Designing a minibinder against a Streptomyces TetR family transcriptional regulator C-terminal domain-containing protein

Target sequence: MSVEDLVKATGVKPGSLYSAVNTAIENAAEDDEAAAVVRGHLARLERCMTHALENAARRGRVRASLDCSGSAKLLVATCQGLMVVGKADPDEKLLRAIVDNAFLALV

Starting binder sequence: GIGGARKLIKRLILKKFKQLMKDMKDDPEAMEEFTEAFKLLLKSFFGDTDDDDIDWEEFFEEEE

Predicted starting complex, target first:
Amino acid sequence: MSVEDLVKATGVKPGSLYSAVNTAIENAAEDDEAAAVVRGHLARLERCMTHALENAARRGRVRASLDCSGSAKLLVATCQGLMVVGKADPDEKLLRAIVDNAFLALV
Amino acid sequence: GIGGARKLIKRLILKKFKQLMKDMKDDPEAMEEFTEAFKLLLKSFFGDTDDDDIDWEEFFEEEE
């Protein structure tokens, strides 16, 4: 999944990958092609993070019994949630608590 | 604003990823894989129009 695929699905002239991804997510409920492009991008993020967590588990930096695929999904969903929460309530203490607890779940 | 929250979240996550990667310097392939996954994650959700180049070499040089 590439930036060009995201641009095509959304029709937005993105200045960055963030702009293209965010626009695709906003349109996903109403546009099947945008939804498919977003799903593809999120699946790529999940795969990359799963592999990284598996390496971290082998190195003892996260729990050896960790469900790496499930944890990758959680991390991606948490990033989406952080944007929603941060938009509504940009409180450093709140945001730090969320990030800290997401990473504590890995150990 | 939202731009401030985005940058704050990015820094908080970067700090946690740096801590997680601290003892993986002896495995450069694993470090690169984790860094690439992390770059994509941050750019996807927390980047902005003028924040495309994090100096990853400098970022990792601040080891304790």

All structures and effects on binding described here are computed predictions, not laboratory measurements.

Trial 1. Problem: What does I2->V/K16->Y do in the binder's first helix? Solution: Predicted affinity decreases. The shorter V2 loses target M83 and only grazes K87. Y16 still lies against target V99 and F103, but trades a salt bridge to D100 for a hydrogen bond. Either loss could matter, and the starting design remains the parent.

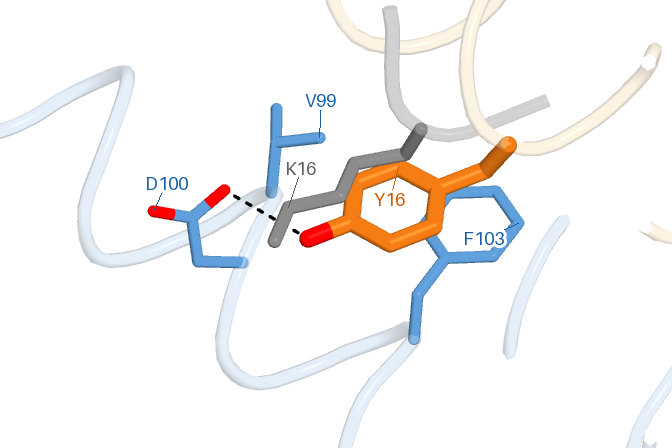
K16->Y beside target V99, D100 and F103, with the old side chain gray, the new one orange and target residues blue. The close-ups each come from a single predicted structure, whose polar contacts are dashed; the text counts only contacts that most of the models share.

Trial 2. Problem: How does F17->D/S44->N, one substitution in each of the first two helices, fare? Solution: It ranks worse and is dropped. N44 keeps the hydrogen bond to target H41 and adds contact with L17. D17 largely gives up target F103, and putting a carboxylate beside that hydrophobic ring is the likelier cost.

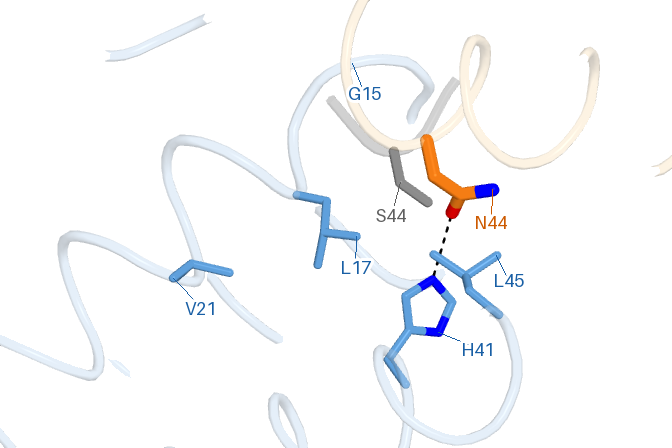
S44->N near target L17, H41 and L45.

Trial 3. Problem: What follows from I13->M/K16->R in the first helix? Solution: The design is predicted to bind more tightly and becomes the parent. I13 touched only target V99, whereas the longer, flexible M13 also reaches C79 and F103. R16 preserves lysine's salt bridge to target D100. Fuller hydrophobic contact may explain the gain, though neither substitution is tested alone.

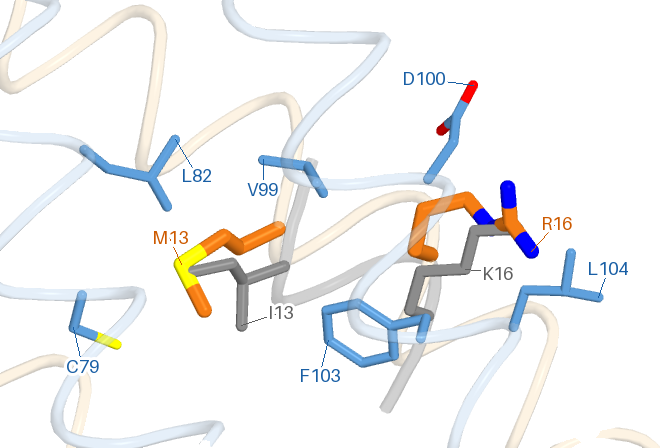
I13->M and K16->R with target C79, V99, D100 and F103.

Trial 4. Problem: How does L12->F/D27->E/A37->L/F46->I, spanning both helices and their connecting loop, compare? Solution: It is inferior by the score, so the parent stays. F12 adds contact with target E92, and L37 with target V3. However, E27 keeps only the R59 salt bridge on the target, losing R61, and the smaller I46 no longer reaches target C79. These losses may outweigh the additions.

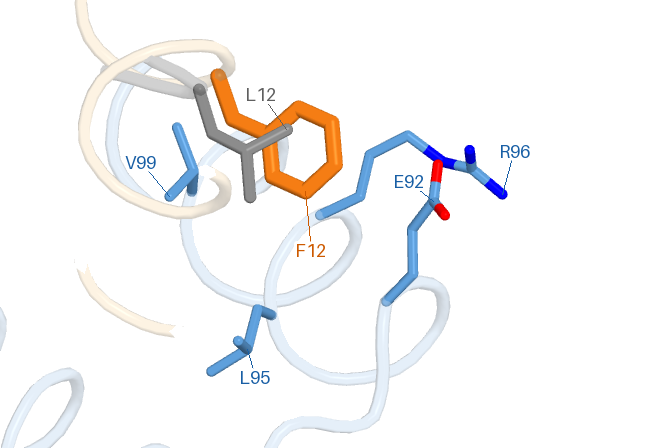
L12->F among target E92, L95, R96 and V99.

Trial 5. Problem: What happens with R6->I/R16->Y in the first helix? Solution: The design is predicted to bind more weakly and is set aside. I6 still touches target M83, but its hydrocarbon side chain cannot replace arginine's hydrogen bond to the G15 backbone. Y16 again forfeits the salt bridge to target D100, suggesting that a positive charge suits this position.

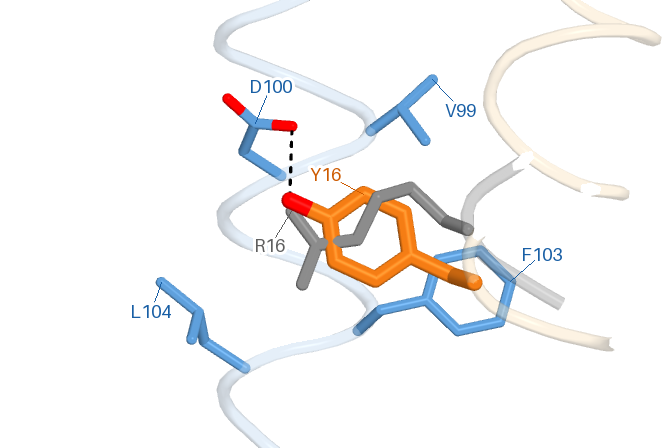
R16->Y beside target V99, D100 and F103.

Trial 6. Problem: What is the effect of E33->D/K43->D in the second helix? Solution: The ranking is about the same, and the parent is kept. The shorter D33 loses target H51 but still hydrogen-bonds to N55. Position 43 bonds to target G15 through its backbone, which may be why reversing its charge is tolerated.

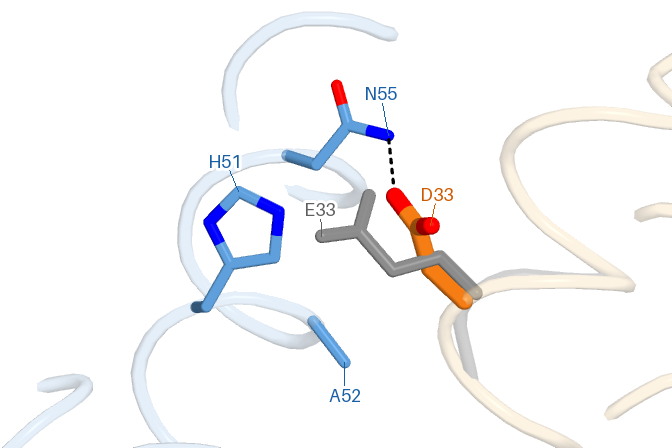
E33->D near target H51, A52 and N55.

Trial 7. Problem: How does the second helix take A30->R/E33->Y/F38->L/F46->V? Solution: Predicted affinity decreases sharply, and none is kept. R30 gains a hydrogen bond to target N55 but brings positive charge close to R58. Y33 loses glutamate's hydrogen bonds to target H51 and N55, while the smaller L38 and V46 lose target F103 and C79, respectively. Repulsion and thinner hydrophobic contact plausibly both contribute.

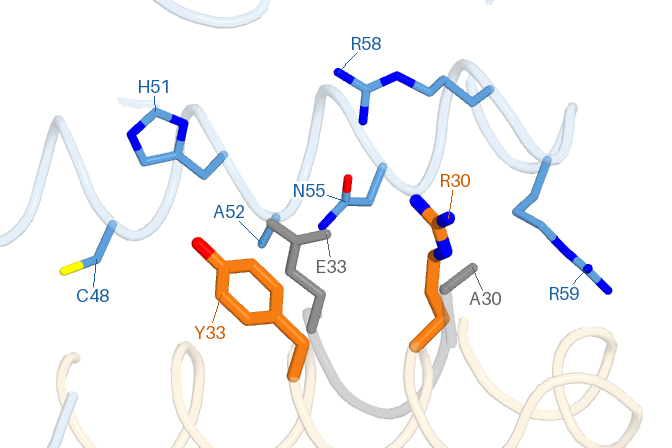
A30->R and E33->Y near target H51, N55, R58 and R59.

Trial 8. Problem: What comes of A5->R/L40->A, in the first and second helices? Solution: Predicted affinity is essentially unchanged, so the parent stands. R5 retains alanine's contact with target G86, reaches K87 and hydrogen-bonds to the M83 backbone. A40 gives up target R44 and most contact with L45. The effects may cancel, or both may be small.

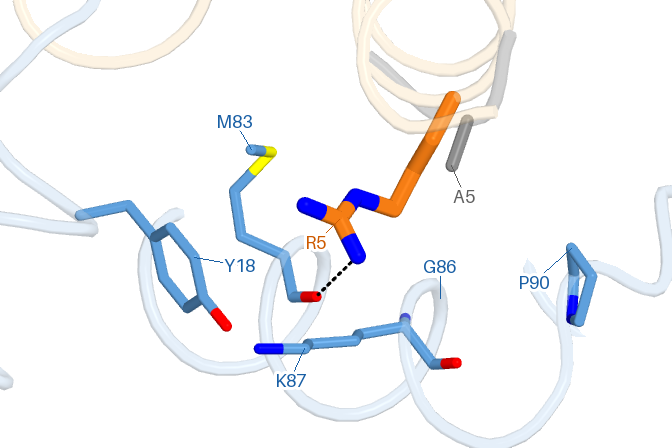
A5->R beside target M83, G86 and K87.

Trial 9. Problem: What does D23->Q, late in the first helix, do when combined as D23->Q/E33->D? Solution: The design ranks level with the parent and is not adopted. Q23 adds a hydrogen bond to the backbone of target R61, while D33 again loses target H51 and holds N55. This exchange of polar contacts appears to matter little.

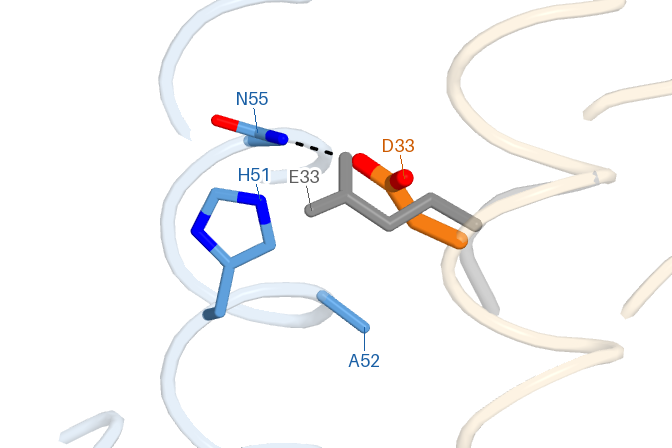
E33->D with target H51, A52 and N55.

Trial 10. Problem: And D23->Q/F34->M, which reaches into the second helix? Solution: This pair is superior by the score and becomes the parent. Q23 makes the same extra bond to target R61. M34 touches target M49, A52 and L53, just as phenylalanine did. Trial 9 hints that Q23 is insufficient, so flexible methionine may fit this hydrophobic patch better, but the contacts do not establish that.

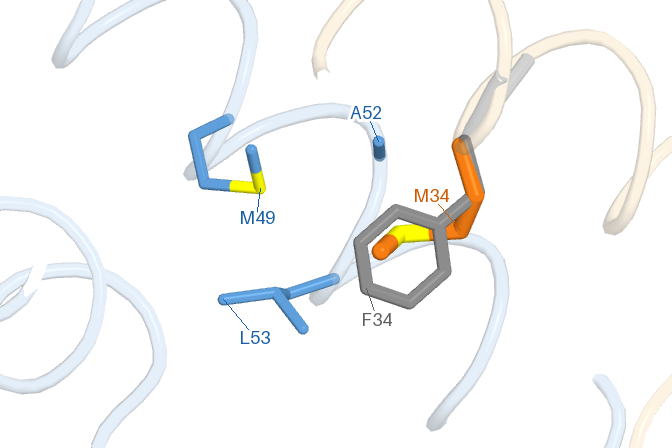
F34->M against target M49, A52 and L53.

Trial 11. Problem: What about M21->L/E61->A, in the first and third helices? Solution: The design is predicted to bind about as well, and the parent stays. Neither position touches the target consistently, before or after. Contacts come and go elsewhere with little net effect.

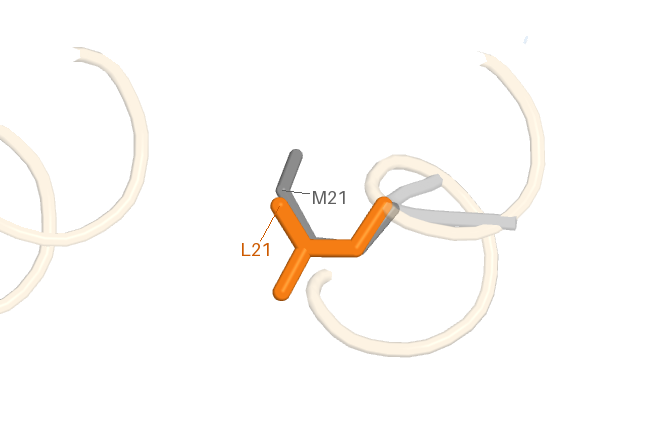
M21->L, with no target residue close enough to be drawn.

Trial 12. Problem: What does A37->V/L41->E do in the second helix? Solution: The design ranks far worse and is discarded. No reliable bound arrangement emerges, so the new contacts are unknown. In the parent, A37 sits against target C48 and M49, and L41 against L75, V76 and C79. Burying a charge in that hydrophobic patch is probably costly, and branched valine may add crowding.

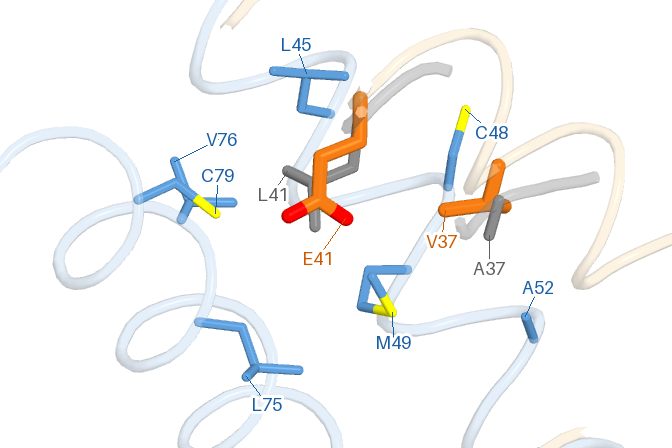
A37->V and L41->E near target C48, M49, L75, V76 and C79.

Trial 13. Problem: How does E33->Y/S44->M fare in the same helix? Solution: Predicted affinity holds roughly steady, and the parent is retained. Y33 keeps target A52 and adds N55, so tyrosine here need not be harmful despite trial 7. M44 replaces serine's hydrogen bond to target H41 with nonpolar contact and makes backbone bonds to L17 and Y18, which may compensate.

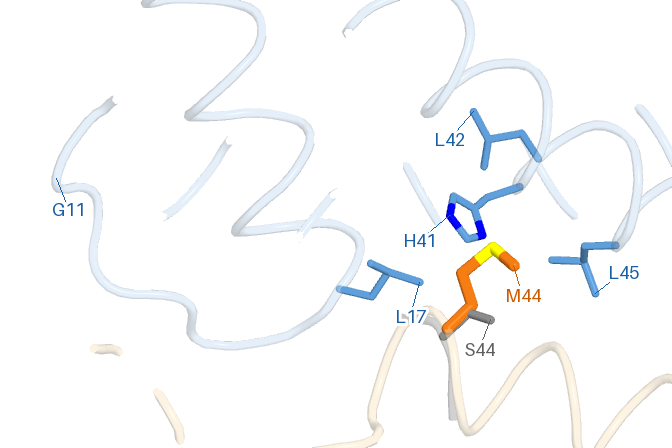
S44->M among target L17, H41 and L45.

Trial 14. Problem: What results from A5->R/I9->M/L40->A/E63->V, spread over all three helices? Solution: Predicted affinity increases, and all four pass into the new parent. R5 adds target P90 to its G86 contact, while A40 withdraws from target R44 and only brushes L45. M9 meets the same target L82, M83 and L95 as isoleucine, and position 63 still has no lasting contact. Since A5->R/L40->A was neutral on an earlier parent, a better fit by M9 is plausible but unproven.

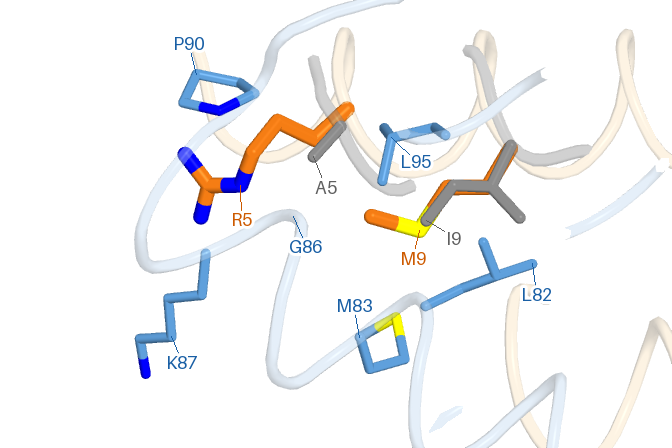
A5->R and I9->M with target L82, M83, G86, P90 and L95.

Trial 15. Problem: What does M24->Q/D27->Y do at the end of the first helix and in the next loop? Solution: The design is predicted to bind much worse and is dropped. Polar Q24 keeps target R61 but loses A56. Uncharged Y27 loses both salt bridges, to target R59 and R61. Together with trial 4, this suggests that aspartate suits this arginine pair.

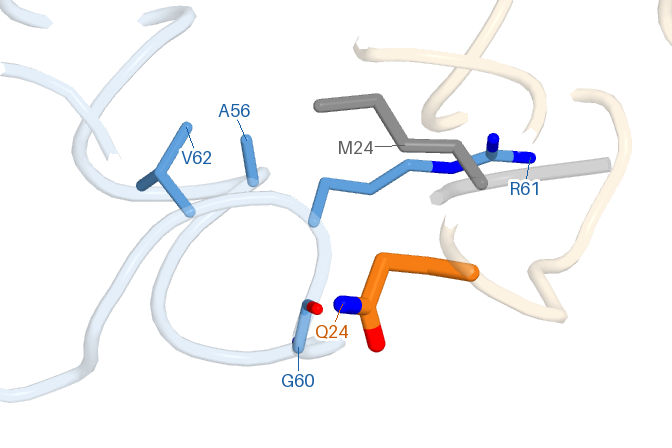
M24->Q near target A56 and R61.

Trial 16. Problem: What is the effect of R16->F/E36->R, in the first and second helices? Solution: Predicted affinity falls steeply, so the parent stays. F16 touches target L75, V99 and F103 but loses the D100 salt bridge, while position 36 makes no stable contact either way. The binder shifts, and its M9 leaves target L82 and L95. The lost charge pair may have helped hold the first helix in place.

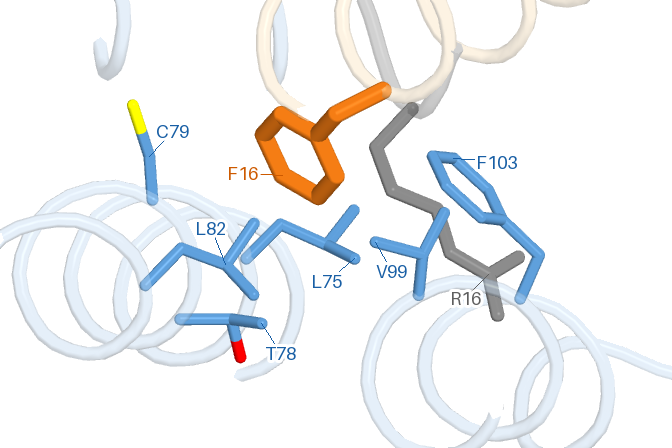
R16->F near target L75, V99 and F103, with the old binder laid onto the new pose.

The best design overall comes from trial 14 and carries A5->R/I9->M/I13->M/K16->R/D23->Q/F34->M/L40->A/E63->V. It ranks far better than the start, and its interface is predicted with confidence.

Final binder sequence: GIGGRRKLMKRLMLKRFKQLMKQMKDDPEAMEEMTEAFKALLKSFFGDTDDDDIDWEEFFEEVE

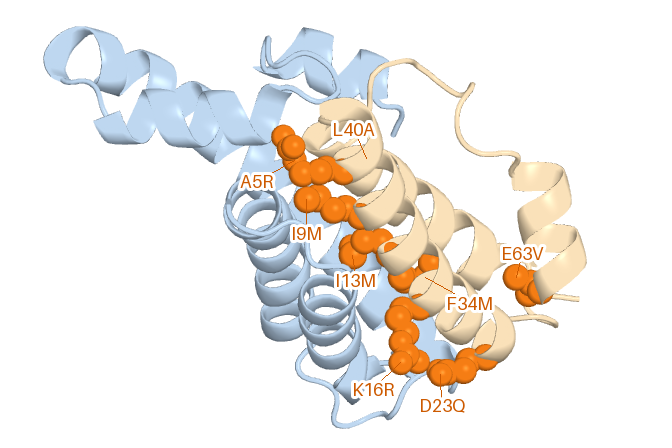
The final complex, with the target pale blue, the binder pale orange and side chains that differ from the start as orange spheres.

The predictions favor two helices that cover the target's hydrophobic surface, although no substitution was tested singly. On the first, binder M9, L12 and M13 cover target L82, M83, L95, V99 and F103. On the second, binder M34 and a small A37 meet the patch around target M49, while L41, F45 and F46 gather around target C79. Flexible methionine at 9, 13 or 34 features in every improvement.

Around this core, the predictions favor a positive residue at binder 16 for target D100, aspartate at 27 for target R59 and R61, and arginine at 6 for the target G15 backbone. Binder positions 33, 40, 43 and 44 appear more forgiving. The choices to avoid, judging by the poorer-ranking designs, are aromatics at 16, acids at 17 or 41, smaller side chains at 38 or 46, loss of charge at 27, and positive charge near target R58.